The target was a FimD/PapC C-terminal domain-containing protein from an unclassified Lysobacter.

Target sequence: MRFSIQKIRAAVLILHDAAGQALPVGTRVHGPGGTDAVVGYDGEVYLESLQDHNDLRIDTPAGACRVRFDYPAHAQGIARIGPLSCAAQVSP

Starting nanobody, numbered sequentially rather than by an antibody scheme: QVQLQESGGGLVQAGGSLRLSCAVSGSISRIFQTGWYRQAPGKQREFVASISITGRTRYRDSVKGRFTISRDNAKNTVYLQMNSLKPEDTAVYYCNAIVLESGRRPIYDLYWGQGTQVTVSS

Predicted starting complex, target first:
Amino acid sequence: MRFSIQKIRAAVLILHDAAGQALPVGTRVHGPGGTDAVVGYDGEVYLESLQDHNDLRIDTPAGACRVRFDYPAHAQGIARIGPLSCAAQVSP
Amino acid sequence: QVQLQESGGGLVQAGGSLRLSCAVSGSISRIFQTGWYRQAPGKQREFVASISITGRTRYRDSVKGRFTISRDNAKNTVYLQMNSLKPEDTAVYYCNAIVLESGRRPIYDLYWGQGTQVTVSS
């Protein structure tokens, strides 16, 4: 074990669109360090190597959106974060 | 490279049981989520059950109490125990999985099986 004192910041995020509906299965999430993941059932996506402060791009059929969140301090194992609403990148 | 193979489908009388299996093979580093979906003729594919990396299970309301999803991590296999089957359960059952392949970039992708027919006669 190379990092016995470092916790891996892993989480299942629960992702919703602006209307409160779970994002569709297969929706692509761009994680940190070039990690890509896909949304599963019920808006859930698994990511590792999360930062203390996160801002992730999500590519939906309706367009790109973003979620911003903090990783819980002192989380044990895989955190469960959300529901998070995915905000559209395109303003006005 | 990752392949999903369903088995255990068939013809059964109403009230009977079947156990579906889905073996995930290939160069697998991690599986986030596996699940079962079904599609009856002329209908959209619908969710049945899932099990996540944490062991958390989910079920469609109409199958709760009758169906049980489970997995064997050593075999990368997920099961659907289907009890008290009804004619309404007749469908092609598909498994899926969200998988990180070994030796690939850190990309989780969605894979589907080919499906297995379940027919429940009255």
């Amino acid at each position: 074990m190379r990092f016995s004192i470092q916790k891996i910041r892993a989480a299942v995020l629960i992702l919703h669109d602006a209307a409160g509906q779970a994002l569709p299965v297969g929706t692509r999430v761009h994680g940190p360090g070039g990690t890509d993941a896909v949304v599963g059932y019920d808006g859930e996506v698994y990511l590792e190597s999360l930062q203390d402060h996160n801002d992730l791009r999500i590519d939906t059929p309706a367009g790109a959106c973003r979620v911003r969140f903090d990783y819980p301090a002192h989380a044990q194992g895989i955190a469960r974060i959300g529901p998070l609403s995915c905000a559209a990148q395109v303003s006005p | 490279q990752v392949q999903l193979q369903e088995s255990g489908g068939g013809l059964v009388q109403a009230g009977g049981s079947l156990r579906l299996s889905c073996a995930v093979s290939g160069s697998i580093s991690r599986i986030f989520q596996t699940g079962w979906y079904r599609q009856a003729p002329g209908k959209q594919r619908e969710f049945v059950a899932s099990i996540s990396i944490t062991g958390r299970t989910r079920y469609r309301d109409s199958v709760k109490g009758r169906f049980t999803i489970s997995r064997d991590n050593a075999k990368n296999t997920v099961y659907l125990q289907m009890n008290s089957l009804k004619p309404e359960d007749t469908a092609v059952y598909y498994c899926n999985a969200i998988v990180l392949e070994s030796g690939r970039r850190p990309i989780y992708d969605l894979y589907w099986g080919q499906g297995t027919q379940v027919t429940v006669s009255s």

All structures and changes in binding reported here were predicted, not measured.

The first candidate carried p.Leu110Ser in CDR3, where the binder's leucine rested against target Val25. The mutation was predicted to destabilize the complex. Serine only grazed target Val38, and new hydrogen bonds from binder Tyr108 apparently did not repay the lost hydrophobic contact. The starting design remained the parent, the best design so far.

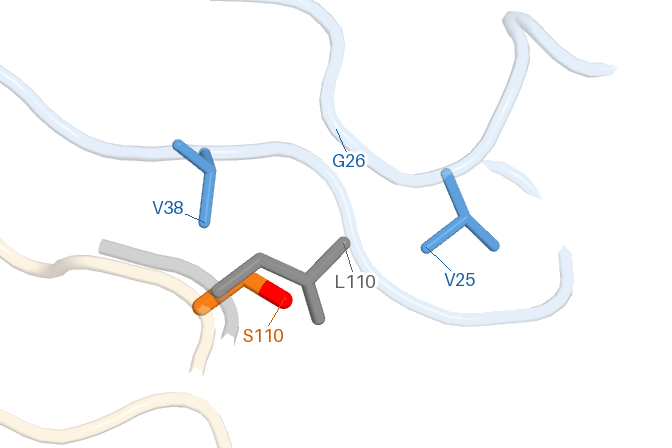
Close-up of p.Leu110Ser, with the old side chain in gray, the new one in orange, and target Val25, Gly26 and Val38 in blue. Dashes in these pictures mark polar contacts in a single prediction; the text goes by what most predictions agree on, which may be fewer bonds.

In CDR2, p.Arg58His replaced an arginine that touched target Tyr41 and formed salt bridges with Asp42 and Glu44, but also lay near target Arg80. Predicted binding was stronger, and this candidate became the parent. Histidine sat against Tyr41 and Asp42 without the salt bridges. Being smaller and mostly neutral, it probably gained by relieving repulsion from Arg80.

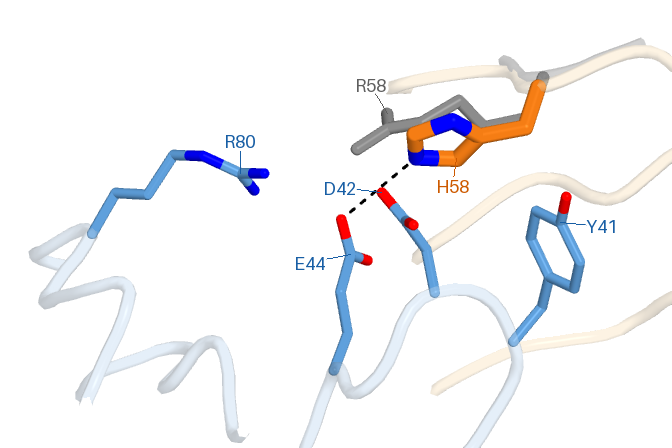
The p.Arg58His site with target Tyr41, Asp42, Glu44 and Arg80.

Next, p.Leu110Ser again removed the leucine beside target Val25. When it was introduced into the new parent, modelled binding declined sharply. Serine once more only brushed target Val38, and this time binder Asp109 lost its salt bridge to target Arg28. The leucine may have helped to hold this end of CDR3 in place.

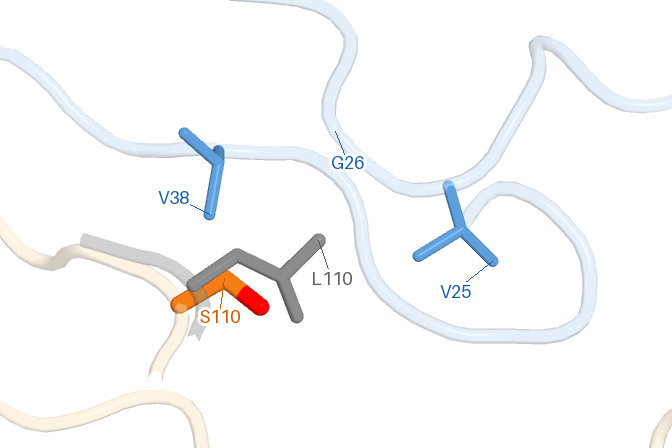
The p.Leu110Ser site with target Val25, Gly26 and Val38.

At the base of CDR3, p.Asn96Ile changed a residue in marginal contact with target Val25. The variant showed poorer predicted binding. Isoleucine found no lasting contact with the target, and the contacts offered little to explain the decline.

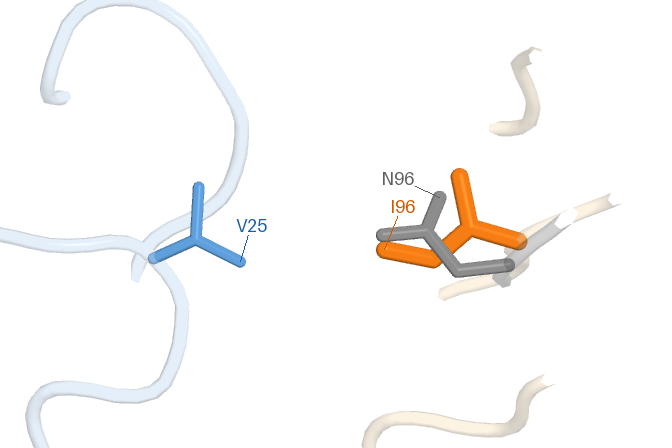
Mutation p.Asn96Ile beside target Val25.

The CDR2 mutation p.Thr54Ser took a methyl group from a threonine that leaned on target Ile78. The computed complex was less stable. Serine kept the hydroxyl but had no steady hold on the target, suggesting that the methyl had supplied a useful nonpolar contact.

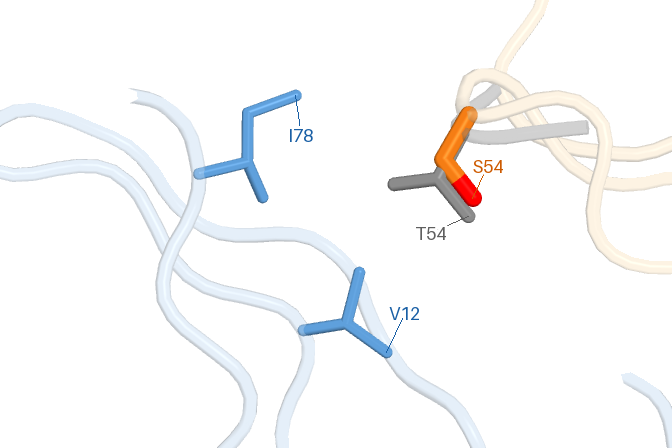
Close-up of p.Thr54Ser with target Val12 and Ile78.

One candidate combined p.Ile53Met in CDR2 with p.Ile98Pro in CDR3, replacing isoleucines that lay against target Tyr46 and Val38, respectively. Binding was predicted to be far weaker. The nanobody could not be placed reliably, so no new contacts could be read. Proline restricts the backbone and lacks an amide hydrogen, which might have distorted CDR3, but neither mutation was tested alone.

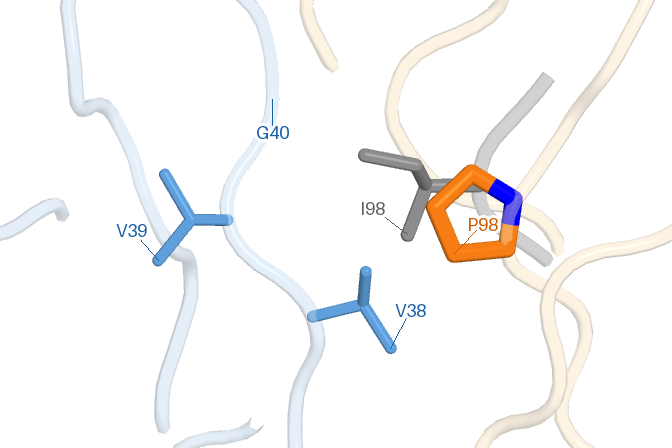
The p.Ile98Pro site with target Val38, Val39 and Gly40.

In CDR1, p.Phe32Tyr added a hydroxyl to a ring nestled among target Val12, Glu44, Val45 and Tyr46. With this mutation in the parent, predicted binding fell steeply. Tyrosine retained only Val45 and Tyr46, while binder Gln33 lost its packing against target Tyr41 and binder Arg56 lost a salt bridge to Glu44. The site probably had no room for the added polar group.

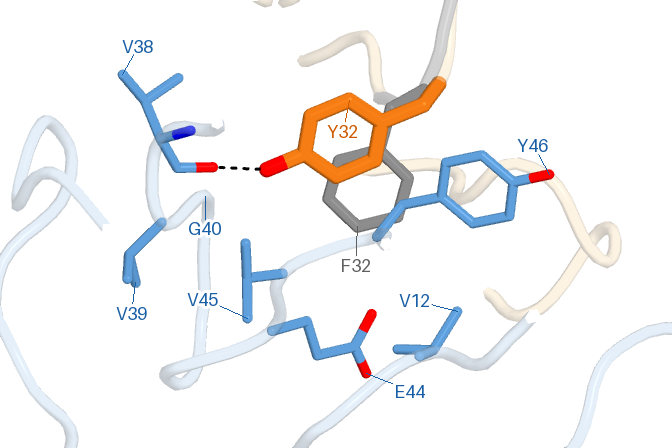
Mutation p.Phe32Tyr among target Val12, Glu44, Val45 and Tyr46.

Next door, p.Gln33Ser shortened a glutamine that lay over target Gly40 and Tyr41 and hydrogen-bonded to the Tyr41 backbone. This variant showed much poorer computed binding. Serine made no persistent target contact, and the salt bridge from binder Asp109 to target Arg28 also disappeared. Although polar, serine was presumably too short to reach the target backbone.

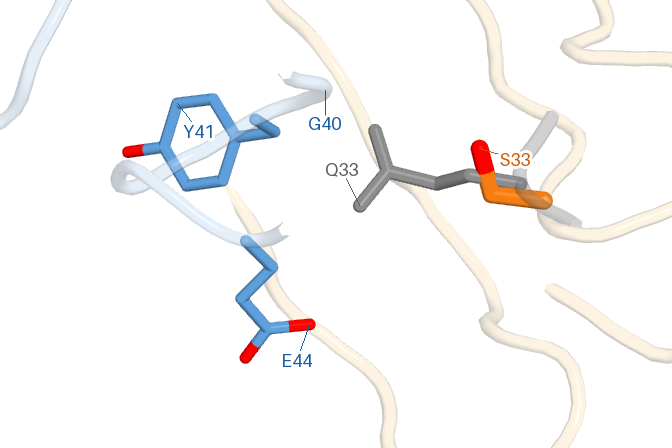
Close-up of p.Gln33Ser with target Gly40, Tyr41 and Glu44.

The mutation p.Ser50Lys put a long, charged side chain in place of a CDR2 serine that just reached target Tyr41. It was predicted to destabilize the complex severely. No dependable arrangement of the two proteins emerged, so crowding by the lysine remained only a plausible guess.

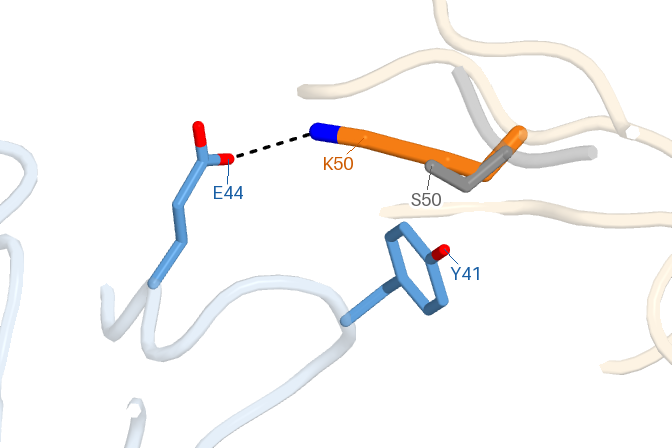
The p.Ser50Lys site with target Tyr41 and Glu44.

In CDR3, p.Pro106Gln replaced a proline that touched target Thr35 and shared a backbone hydrogen bond with target Asp36. Predicted binding was about the same, and the parent was retained. Glutamine preserved both interactions, as might be expected where the main chain matters more than the side chain.

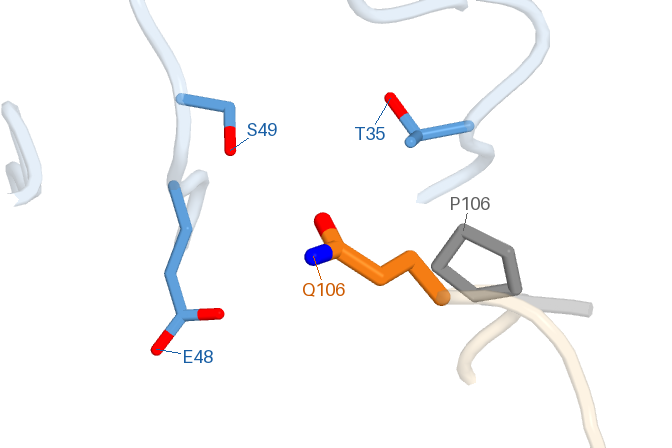
Mutation p.Pro106Gln with target Thr35, Glu48 and Ser49.

Another CDR3 candidate paired p.Glu101Leu with p.Tyr108Gln. The glutamate had no regular partner on the target, whereas the tyrosine lay against target Tyr46 and bonded backbone to backbone with Asp36. When both mutations entered the parent, modelled binding improved, and both were carried forward. Binder Leu101 stayed out of steady contact. Gln108 kept the Asp36 bond, met target Ala37, hydrogen-bonded to the backbones of target Val38 and Tyr46, and engaged target Arg28 through its own backbone. Binder Leu100 also settled against Tyr46. The added hydrogen bonds offered a likely explanation, although this candidate alone could not separate the two mutations.

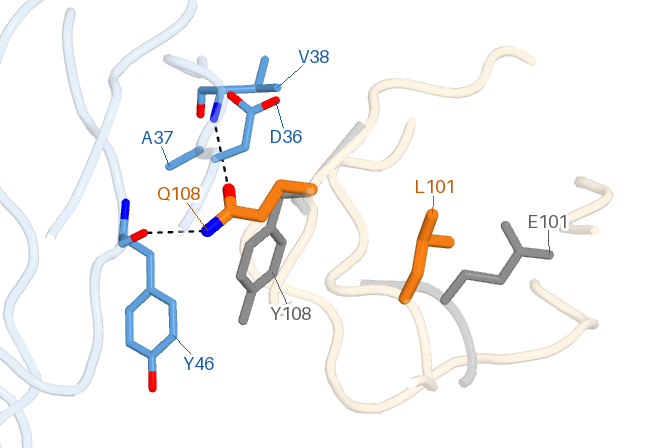
Close-up of p.Tyr108Gln and p.Glu101Leu with target Asp36, Ala37, Val38 and Tyr46.

The mutation p.Leu100Asp then placed a negative charge where that CDR3 leucine met target Tyr46. The variant showed essentially unchanged predicted binding and was not kept. Aspartate held no stable contact, and binder Phe32 slipped from target Val12, Glu44 and Val45, while binder Gln108 gained packing against target Val38. The contacts did not explain why these losses cost so little.

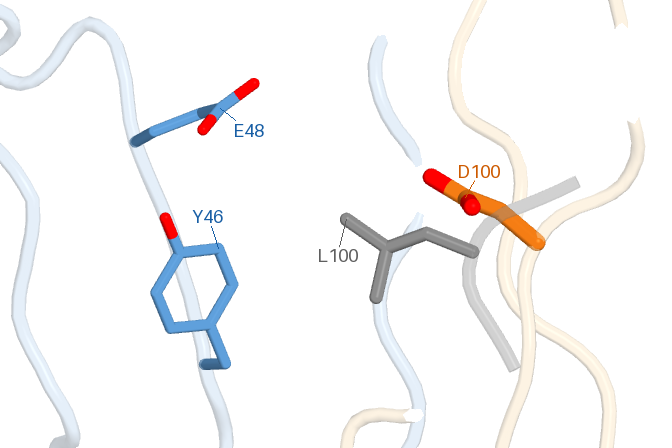
The p.Leu100Asp site with target Tyr46 and Glu48.

The next candidate joined p.Phe32Arg, at the CDR1 ring surrounded by target Val12, Glu44, Val45 and Tyr46, with p.Asp109Leu, at the CDR3 aspartate paired with target Arg28. Together they greatly destabilized the modelled complex. Arginine kept only Tyr46 of the ring's partners and formed a salt bridge with target Glu48, while leucine gave up the Arg28 bridge and merely skimmed target Val38. Lost aromatic packing, the lost charge pair or both could have been responsible.

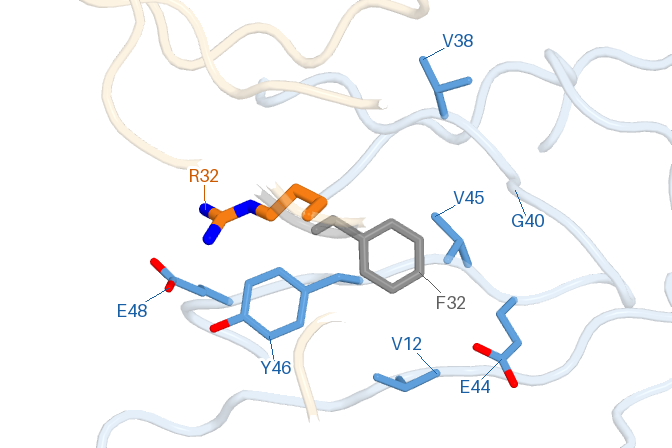
Mutation p.Phe32Arg among target Val12, Glu44, Val45, Tyr46 and Glu48.

With p.Ile107Thr, a CDR3 residue in light contact with target Asp36 became smaller and more polar. Computed binding was much the same, and the parent stood. Threonine touched Asp36 just as lightly, although binder Pro106 lost its backbone bond to that residue. The side chain at position 107 seemed to contribute little.

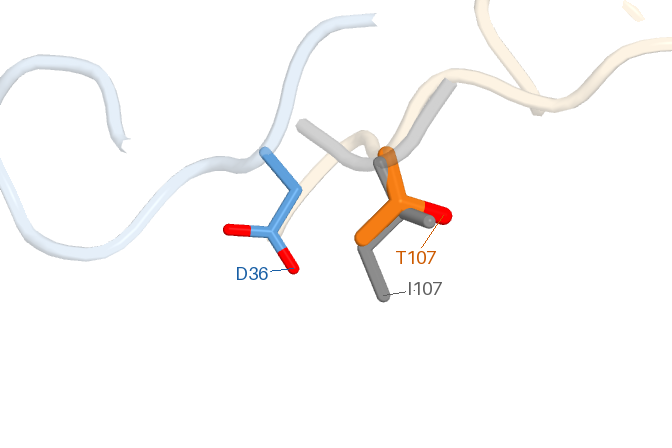
Close-up of p.Ile107Thr beside target Asp36.

The reversion p.Gln108Tyr removed the CDR3 glutamine that bonded to the backbones of target Val38 and Tyr46, leaving binder Leu101 in place. When it was made in the parent, predicted binding declined. Tyrosine kept the links to target Arg28, Asp36 and Ala37 and rested on Tyr46, but the glutamine's side-chain hydrogen bonds were gone, as was the contact of binder Leu100 with Tyr46. This comparison isolated a benefit of Gln108, probably because its amide could both donate and accept hydrogen bonds along the target's main chain.

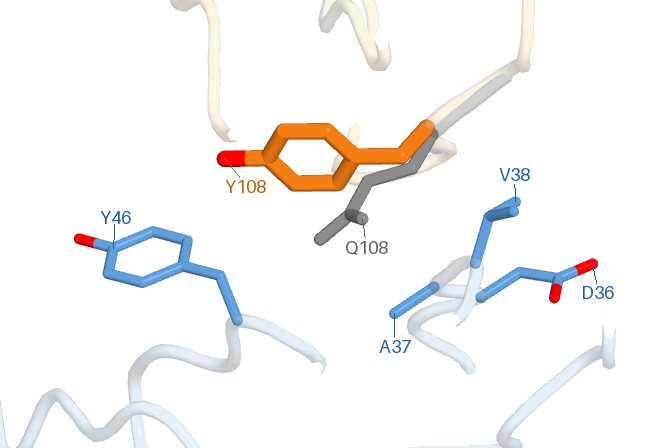
The p.Gln108Tyr site with target Asp36, Ala37, Val38 and Tyr46.

In CDR1, p.Gln33Ile substituted a branched hydrocarbon for the glutamine that covered target Gly40 and bonded to the Tyr41 backbone. The variant showed far poorer predicted binding. Isoleucine made only glancing contact with target Gly40 and Glu44. Nonpolar bulk apparently could not replace the reach and hydrogen bonding of the amide.

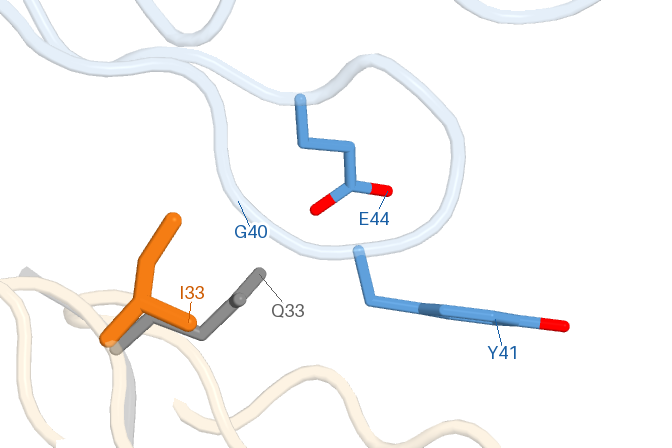
Mutation p.Gln33Ile with target Gly40, Tyr41 and Glu44.

The CDR2 mutation p.Ser52Asn lengthened a residue that scarcely reached target Glu44. It was predicted to stabilize the complex, and the candidate became the parent. Asparagine hydrogen-bonded to Glu44, as binder Gln33 now did too, and binder Pro106 gained contact with target Gly34. The extra length likely brought a neutral donor within range of the carboxylate.

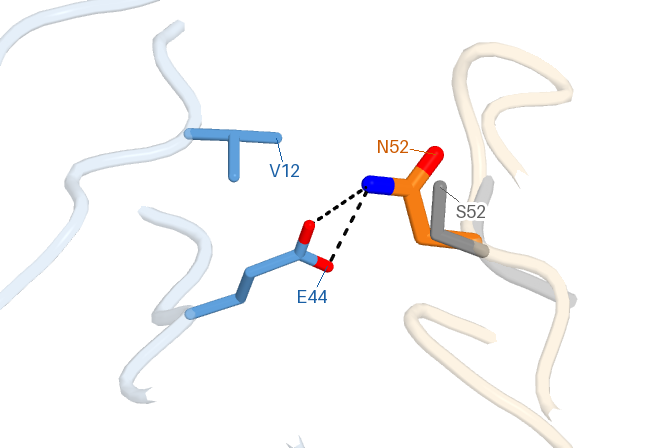
Close-up of p.Ser52Asn with target Val12 and Glu44.

With p.Gln33Arg, a longer, positive side chain replaced the CDR1 glutamine now bonded to both target Glu44 and the Tyr41 backbone. Modelled binding was much weaker. Arginine still lay over target Gly40 and Tyr41 but made neither bond, and binder His58 lost a hydrogen bond to Glu44. As with serine and isoleucine, the likely fault was the absence of a precisely placed amide.

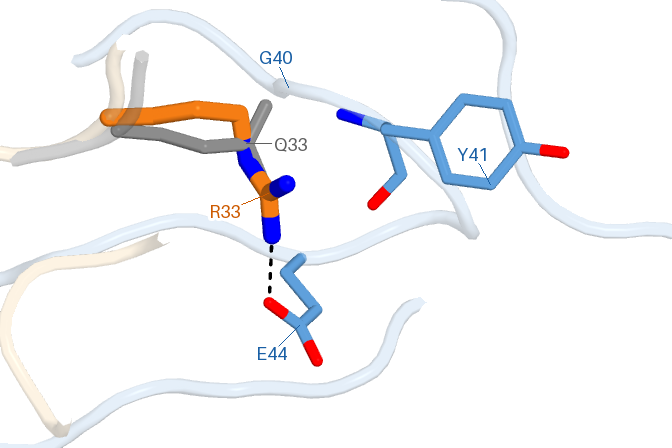
The p.Gln33Arg site with target Gly40, Tyr41 and Glu44.

In CDR2, p.Arg56Tyr replaced an arginine lying against the similarly charged target Arg80. When it was introduced, predicted binding held roughly steady, and the parent was kept. Tyrosine maintained the Arg80 contact without the like charge, suggesting that repulsion here had been minor or that its relief was offset.

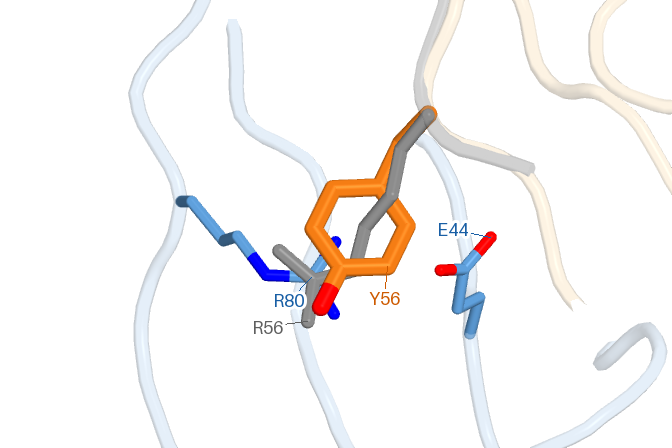
Mutation p.Arg56Tyr with target Glu44 and Arg80.

The best design overall carried p.Ser52Asn, p.Arg58His, p.Glu101Leu and p.Tyr108Gln. It was predicted to bind far better than the starting nanobody, with a confidently modelled interface.

Final sequence: QVQLQESGGGLVQAGGSLRLSCAVSGSISRIFQTGWYRQAPGKQREFVASINITGRTHYRDSVKGRFTISRDNAKNTVYLQMNSLKPEDTAVYYCNAIVLLSGRRPIQDLYWGQGTQVTVSS

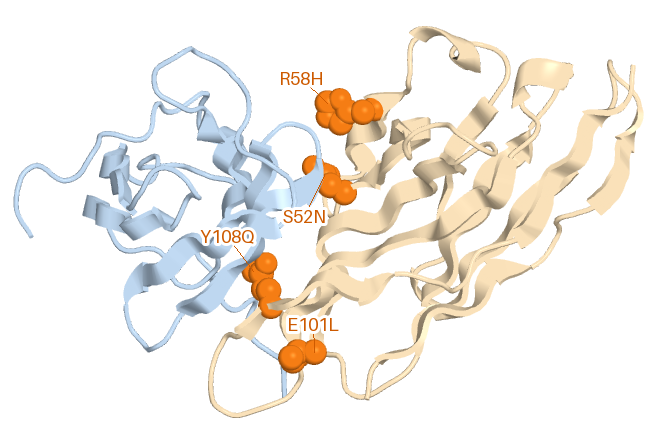
The whole final complex, with the target in pale blue, the binder in pale orange and the side chains that differ from the start as orange spheres.

The predictions favored a binder that combined close nonpolar packing with neutral hydrogen-bonding groups. In CDR1, that meant Phe32 against target Val12, Val45 and Tyr46, and Gln33 reaching the target's Tyr41 backbone. In CDR2, it meant Asn52 and His58 bonding to target Glu44, with Thr54 against target Ile78. In CDR3, it meant backbone pairing with target Asp36, a glutamine at 108 to bond to the target's main chain, and leucine rather than serine at 110. Binder Ile53, Ile98 and Asp109 also made contacts, but were changed only in double mutants, so their separate worth remained uncertain.

The substitutions tried at binder positions 56, 100, 106 and 107 made little predicted difference. The predictions argued against a hydroxyl on the ring at 32, any tested replacement of Gln33, lysine at 50, isoleucine at 96, and arginine at 58 close to target Arg80.